# An antibody Fv against an LprI-like domain

The target was the lysozyme inhibitor LprI-like N-terminal domain-containing protein from Pseudomonadota.

Target sequence: MRLINQRFPSLSPQDIRQHYNDCDSGVTPSMKICASYHWEKEDIRLNRLYARSMEKAKEMGFETLLVQAQRAWLTYRDAVCLYEGQIGTGGGAYEGLYMLSCMETLTKERADHLAADLRE

Starting Fv, numbered sequentially along each chain: VH: QVQLQQSGPRLVRPSQTLSLTCAISGDSVNNGSASWSWIRQSPSRGLEWLGRTFFFKKWINKYAVSVESRITVNPDTSRNQFTLQLNSVTPEDTALYYCARTDQSSDIGDGFDYWGQGTLVTVSS VL: QSALTQPASVSGSPGQSITISCTGTSSDIGLFDYVHWYQQHPDKAPKVLLYEVSKRPSGVSSRFSGSKSGNTASLTISGLQAEDQADYHCQSLDRNLALVFGGGTKLTVL

A model of the two together, with the target as the first chain:
Amino acid sequence: MRLINQRFPSLSPQDIRQHYNDCDSGVTPSMKICASYHWEKEDIRLNRLYARSMEKAKEMGFETLLVQAQRAWLTYRDAVCLYEGQIGTGGGAYEGLYMLSCMETLTKERADHLAADLRE
Amino acid sequence: QVQLQQSGPRLVRPSQTLSLTCAISGDSVNNGSASWSWIRQSPSRGLEWLGRTFFFKKWINKYAVSVESRITVNPDTSRNQFTLQLNSVTPEDTALYYCARTDQSSDIGDGFDYWGQGTLVTVSS
Amino acid sequence: QSALTQPASVSGSPGQSITISCTGTSSDIGLFDYVHWYQQHPDKAPKVLLYEVSKRPSGVSSRFSGSKSGNTASLTISGLQAEDQADYHCQSLDRNLALVFGGGTKLTVL
Repeated sequence: MRLINQRFPSLSPQDIRQHYNDCDSGVTPSMKICASYHWEKEDIRLNRLYARSMEKAKEMGFETLLVQAQRAWLTYRDAVCLYEGQIGTGGGAYEGLYMLSCMETLTKERADHLAADLRE
Repeated sequence: QVQLQQSGPRLVRPSQTLSLTCAISGDSVNNGSASWSWIRQSPSRGLEWLGRTFFFKKWINKYAVSVESRITVNPDTSRNQFTLQLNSVTPEDTALYYCARTDQSSDIGDGFDYWGQGTLVTVSS
Repeated sequence: QSALTQPASVSGSPGQSITISCTGTSSDIGLFDYVHWYQQHPDKAPKVLLYEVSKRPSGVSSRFSGSKSGNTASLTISGLQAEDQADYHCQSLDRNLALVFGGGTKLTVL
């Protein structure tokens, strides 16, 4: 879990791990840790599936198309989740939590899509 | 406009239960982005957060360690209010009691944006 | 007593800058960037002045600023004015996710 430690640089990895599942605390710091943890789990899964998809794409000679598709998806994910963070809070302090929830959802969907493609 | 209106007795005898009610207008107690707290204030201890109730998939309570064995905070959706019960009170529980809201969609983060008018509760025989 | 330590009182003259400290531990102020400051005038409920160490709500003057170093948070008021005379409270979040307050600081404007 490398990205979550970078997101909370004032916390030790041990302190961050203590709050991985504090999703219902009612306080923003622990809910952001929980949301970040669940997003990064999907990001790790996506990266594994993307690596397998890249092996298949290289064997077929289509690796450049997969790179282009993934870069477009990253740009889309970041733009949509920034937007949803804003409209979810009206630009308020809770913005990051809505953004992280969006990122988890879209990352899971992309990973599921790659997984389905590999099963063929 | 959100308003919090407090009610309850101002004098409670030692060993009895302190009970206060906070009625909400302009918002709903089951608002999924809100949290409903009790906070007290005394000259010797200043402000002291006692506990909160909120809805996230289910009703959840969180209490300060100092009172967790004696406190209950309950929502009441039918009356749009929430209550404080503090058992086995002593004179050290004498304080000005506030109910207060946080709203995680607000522009002040987890800060308390609306407060009740305050209720001075005296614990004395 | 209070979980967070604040000076009982501070004073300053109009136009000066003053700083109010809020000292906790590595299990609260030193743990999260979750420090809120409240201003409280006599016979009124507290009002949020700063949140998350240094963030200002809409309508709060830029004369108010906040910072944190280690286990100590600071509220700085520049260009001190008569209406700044009030009590100031710091709030943090501890390792057990309980909200904790300082004992409060009475600011007198001379």

Every structure and every verdict on binding here came from prediction rather than measurement.

## The VL loops and CDR-H2

The first step combined three swaps, VL Y34R/E52R/L97V. VL Y34 had rested on target P29, VL E52 had no consistent partner, and VL L97 had nestled among target H19, D22, V27 and S30. The binder with these swaps was predicted to underperform the starting design, which remained the running best. The variant could not be placed reliably on the target, so its contacts were unknown. Losing an aromatic ring and shortening a leucine may have cost packing, but no single swap could be blamed.

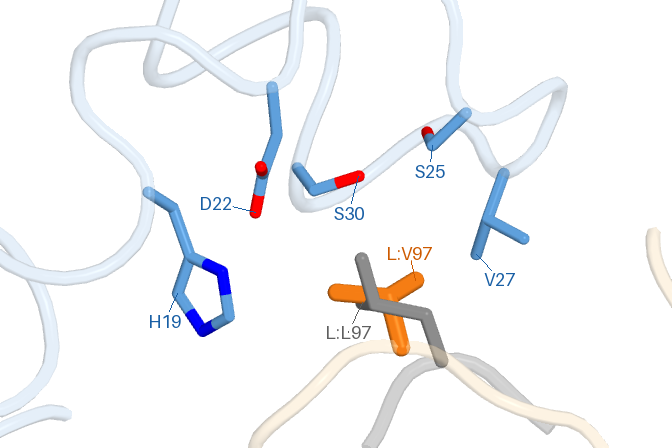
VL L97V, with the old side chain in gray, the new one in orange, and target H19, D22, V27 and S30 in blue. Only one of the repeated predictions is pictured each time, with dashes for its possible hydrogen bonds; the text follows the consensus of the predictions, so the two can differ.

The next step, VH F56R, replaced a CDR-H2 phenylalanine that lay against target M31. With this swap included, the binder was expected to outbind the running best by a wide margin, and the arginine was carried forward. VH R56 lay against target D24, while its neighbor VH K57 gained both packing and a salt bridge there. Farther away, VL R95 gained a backbone hydrogen bond to target Q18. A positive side chain probably suited this acidic stretch of the target better than a nonpolar ring did.

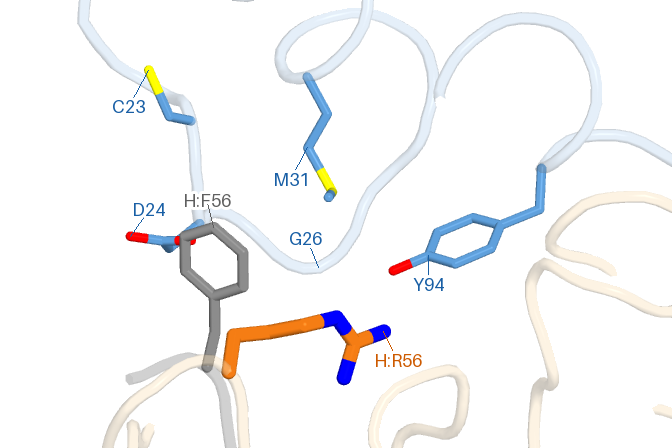
VH F56R beside target D24, G26, M31 and Y94.

VH R56S then exchanged that arginine, which touched target D24, for a small, neutral residue. In the prediction, the mutant looked like a step backward, and arginine stayed. The serine still touched D24 and even hydrogen-bonded to it, and VH F54 also reached D24. However, VH K57 lost its packing and salt bridge, and VL R95 lost its backbone bond to target Q18. A neutral hydrogen bond apparently could not replace positive charge near the aspartate.

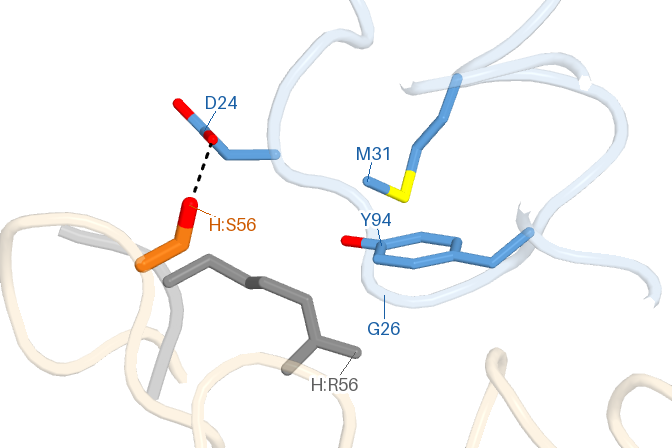
VH R56S with target D24, G26, M31 and Y94.

## CDR-H3 and CDR-L3

VH D110Y altered a CDR-H3 aspartate that sat against target T28 and hydrogen-bonded to both its backbone and its side chain. Predicted binding after the swap was sharply reduced, and the aspartate was retained. No trustworthy arrangement of the complex emerged. A compact carboxylate can accept hydrogen bonds from an amide and a hydroxyl at once, which the much larger tyrosine probably could not do in the same space.

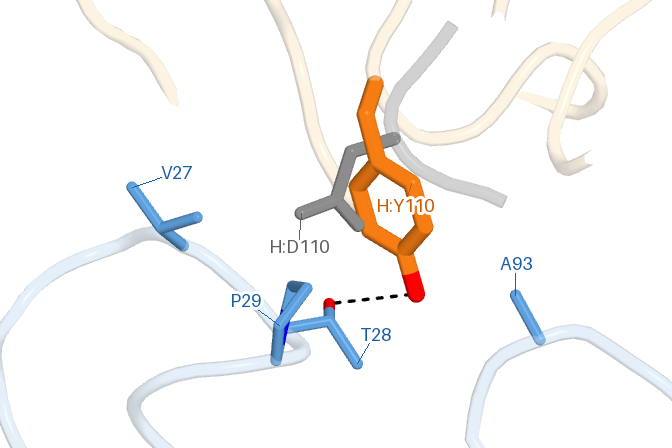
VH D110Y near target V27, T28, P29 and A93.

The following step joined VH Q104M to VL D33Q/L97Q. In the running best, VH Q104 touched target G26 and Y94 and hydrogen-bonded to T28. VL D33 made no lasting contact, and VL L97 lay against target H19, V27 and S30. Together the swaps seemed to diminish predicted affinity greatly, and none was kept. The modelled complex was too uncertain to read. Removing the bond to target T28 or making VL 97 polar could each have hurt, but their effects could not be separated.

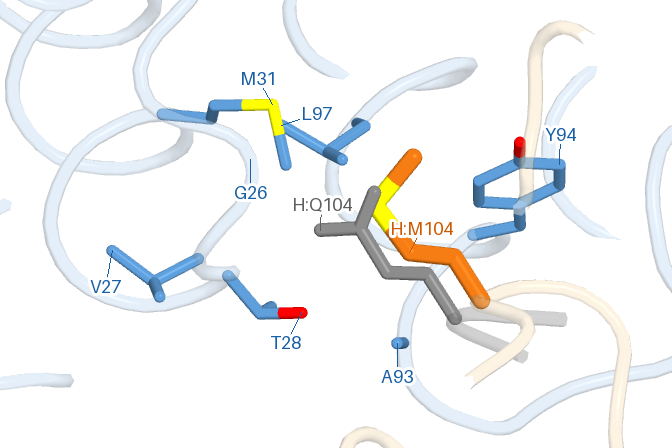
VH Q104M among target G26, T28, M31, A93 and Y94.

VH S106P was then combined with VL L97S/L99Y. VH S106 had only grazed target A93, VL L97 had met target H19, V27 and S30, and VL L99 had no regular partner. The binder with this set was computed to fall far short of the running best, and the set was dropped. Again there was no dependable model of the contacts. Proline could have distorted CDR-H3, serine could have left a gap, or tyrosine could have crowded its neighbors.

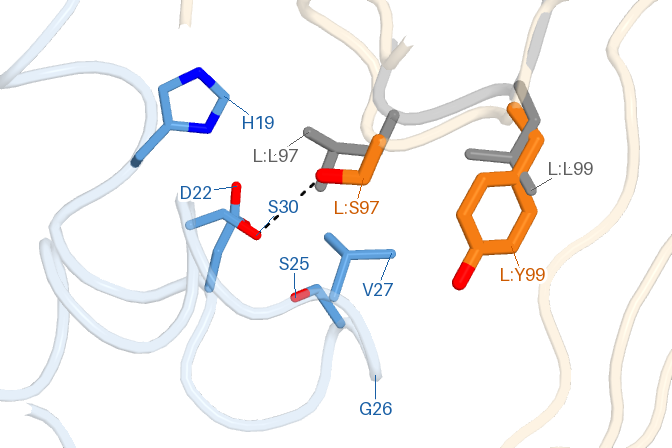
VL L97S/L99Y facing target H19, D22, S25, G26, V27 and S30.

VL L97Y changed only the leucine that lay against target H19, V27 and S30. As long as this tyrosine was present, the binder was expected to underperform the running best severely, so leucine stayed. The tyrosine touched the same residues and added hydrogen bonds to target H19 and S30, so the contacts alone did not explain the loss. The ring may have been too bulky, or burying its hydroxyl may have cost more than the bonds returned.

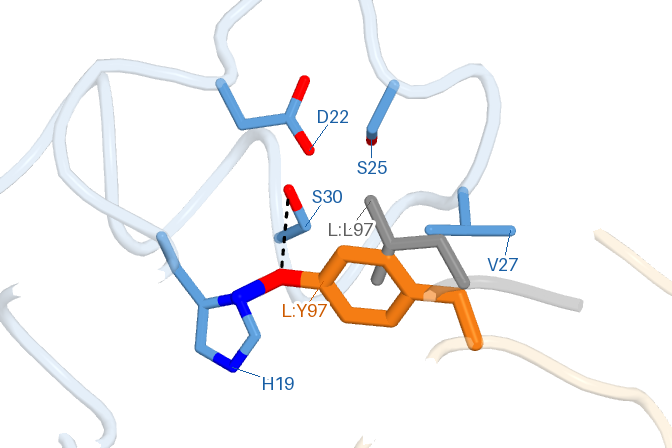
VL L97Y against target H19, D22, V27 and S30.

VL L93Y made the same exchange at a CDR-L3 leucine that touched target V27 and P29. This mutant looked like a wash in the prediction, and the running best was unchanged. The tyrosine kept V27 but gave up P29, while VL Y34 gained contact with target T28. The loss and the gain may have offset each other.

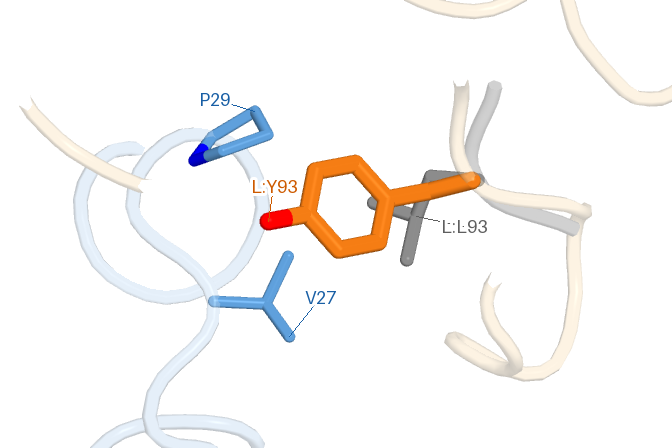
VL L93Y next to target V27 and P29.

## CDR-L1 and the target helix around H19

VL L31Y replaced a CDR-L1 leucine that leaned on target L11 and D15. Binding after the swap was predicted to improve, and this variant became the running best. The tyrosine preserved those contacts and extended to target H19, both touching it and hydrogen-bonding to it, while VL L97 lost its own contact with H19. The likely advantage was that the ring supplied the nonpolar surface leucine had offered, with a hydroxyl well placed for the histidine.

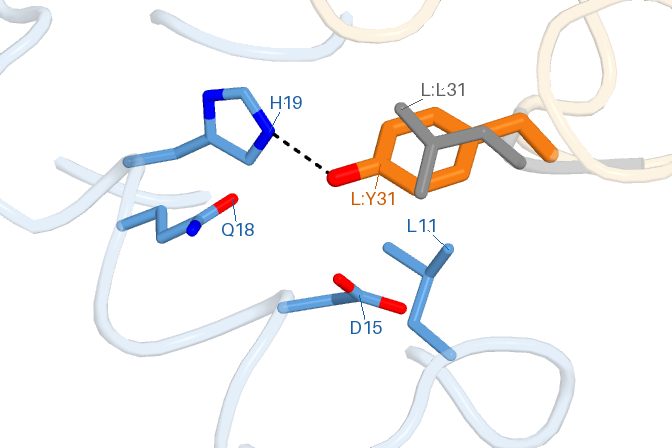
VL L31Y alongside target L11, D15, Q18 and H19.

## Contacts across VH and VL

VH D107Y put an aromatic ring at a CDR-H3 position that had no persistent contact with the target. The swap seemed to leave predicted affinity intact, and it was not adopted. The tyrosine settled against target T89 and G90, but this extra contact apparently contributed little, perhaps because it remained largely exposed to water.

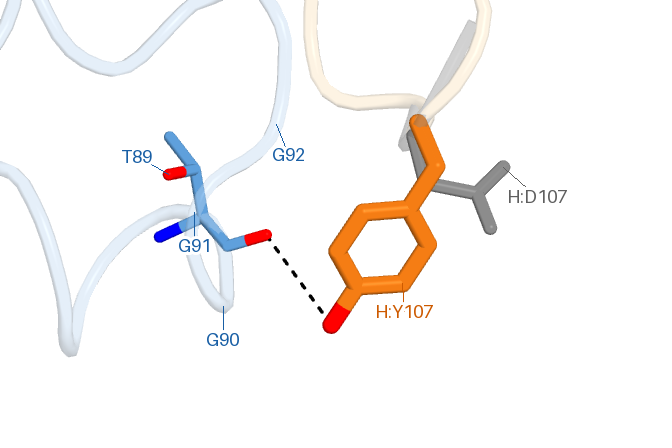
VH D107Y by target T89, G90, G91 and G92.

VH R56K exchanged the arginine resting on target D24 for another basic residue. The binder with lysine was predicted to roughly match the running best, and arginine was kept. The lysine touched target D24 and M31 and hydrogen-bonded to Y94. Set beside the poorer results for phenylalanine and serine, this suggested that a long, positive side chain mattered more than the particular shape of arginine.

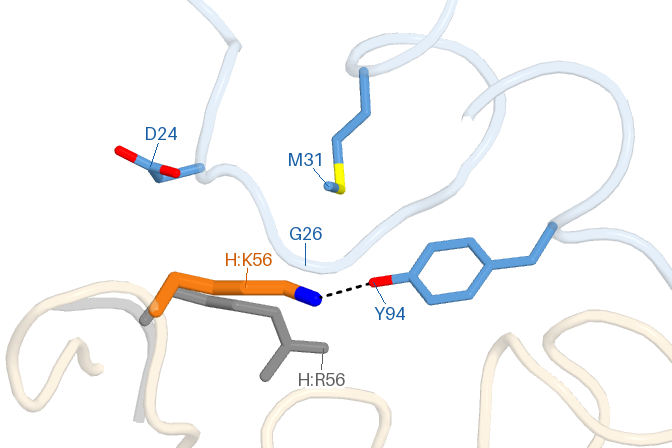
VH R56K near target D24, G26, M31 and Y94.

VL L93E introduced a negative charge in place of the leucine that met target V27 and P29. With glutamate included, the binder was expected to track the running best closely, and leucine remained. The glutamate touched only V27, while VL Y34 gained contact with target T28 and a hydrogen bond to target K32. Since leucine, tyrosine and glutamate fared alike, this position appeared permissive, possibly because VL Y34 could compensate.

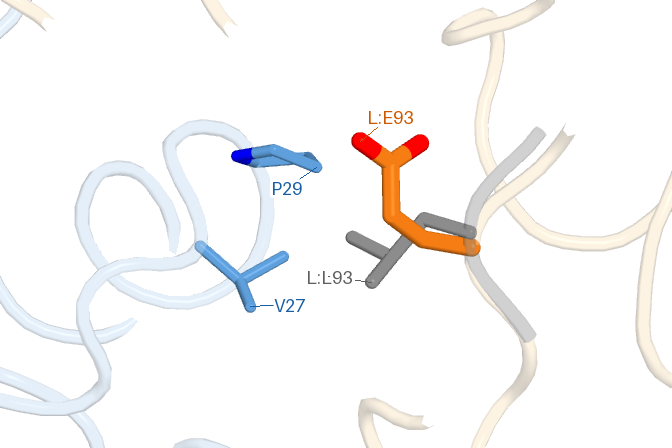
VL L93E with target V27 and P29.

VL Y31R replaced the tyrosine that covered target L11, D15 and H19 and hydrogen-bonded to the histidine. As modelled, the mutant looked like a large setback, and tyrosine stayed. The arginine formed a salt bridge with target D15 and hydrogen bonds to Q18 and H19, and VL L97 regained contact with H19. Yet the packing supplied by the ring vanished, VL F32 lost target L11, and VL R95 lost its own salt bridge to D15. The new arginine probably just took over an existing charge partner while leaving the nonpolar L11 uncovered.

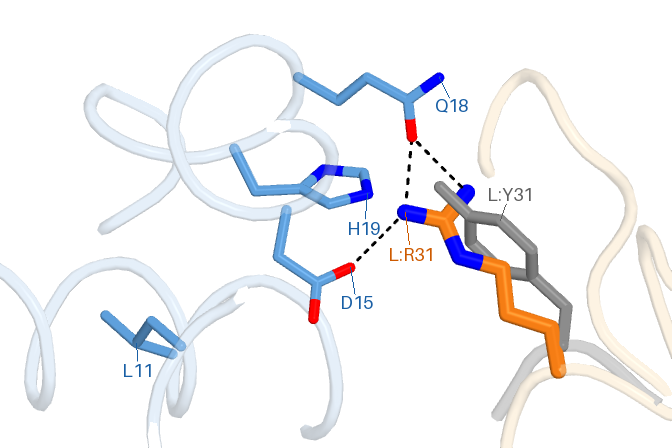
VL Y31R facing target L11, D15, Q18 and H19.

VH S35V/Q104G/S106I changed CDR-H1 and CDR-H3 together. VH S35 had only brushed target G26, and VH S106 had only brushed target G92 and A93. VH Q104 had touched target G26 and Y94 and hydrogen-bonded to T28. Computed binding after these swaps was improved, and all three were carried forward.

VH V35 now sat against target G26. The backbone of VH G104 hydrogen-bonded to the backbone of target A93 and Y94, and that of VH I106 to the backbone of A93. Elsewhere, VH F54 reached target D24 and VH R56 hydrogen-bonded to target Y94, while VH K57 lost its packing against D24. Removing the glutamine side chain may have let CDR-H3 approach closely enough to pair main chains, although the gain could be assigned only to the whole set.

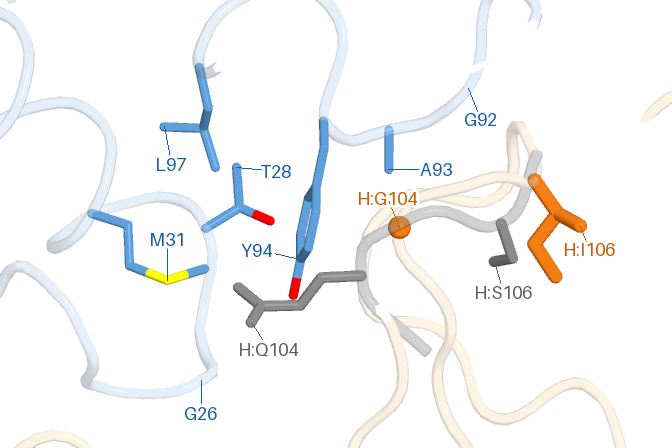
VH Q104G/S106I beside target G26, T28, G92, A93 and Y94.

## The assembled interface

The best design of the series carried VH S35V/F56R/Q104G/S106I and VL L31Y. It was predicted to bind far better than the starting Fv, and its interface was modelled with confidence.

Its sequence was: VH: QVQLQQSGPRLVRPSQTLSLTCAISGDSVNNGSAVWSWIRQSPSRGLEWLGRTFFRKKWINKYAVSVESRITVNPDTSRNQFTLQLNSVTPEDTALYYCARTDGSIDIGDGFDYWGQGTLVTVSS VL: QSALTQPASVSGSPGQSITISCTGTSSDIGYFDYVHWYQQHPDKAPKVLLYEVSKRPSGVSSRFSGSKSGNTASLTISGLQAEDQADYHCQSLDRNLALVFGGGTKLTVL

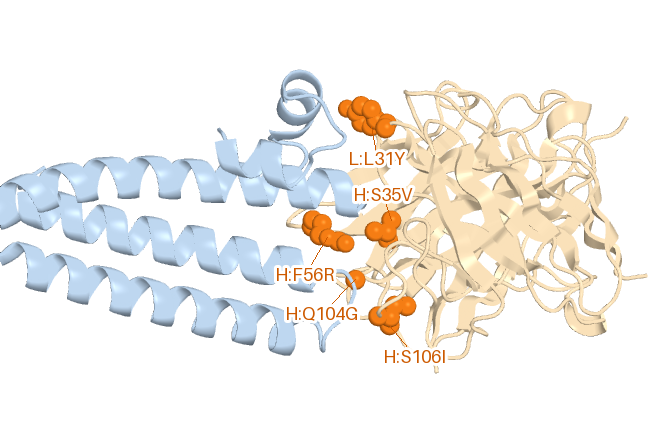
The whole final complex, with the target in pale blue, the binder in pale orange, and side chains that differ from the start as orange spheres.

## What the target wanted from a binder

On VH, the predictions favored arginine or lysine at position 56, near target D24, and aspartate at 110 to hydrogen-bond with target T28. They also favored VH V35, G104 and I106 as a group, with CDR-H3 pairing along the backbone of target A93 and Y94. VH R52, F54 and I60 lined the target's D24–G26 loop but were never varied.

On VL, they favored tyrosine at 31, covering target L11 while hydrogen-bonding to H19, and leucine at 97, against target V27 and S30. Every variant lacking that leucine fared worse, although only tyrosine was tested alone. VL 93 and VH 107 tolerated the swaps tried without benefiting from them.

The predictions disfavored phenylalanine or serine at VH 56, a bulky tyrosine at VH 110 or VL 97, and arginine at VL 31. Added polar contacts were a poor guide by themselves: serine at VH 56, tyrosine at VL 97 and arginine at VL 31 all made new hydrogen bonds, and all lowered predicted binding.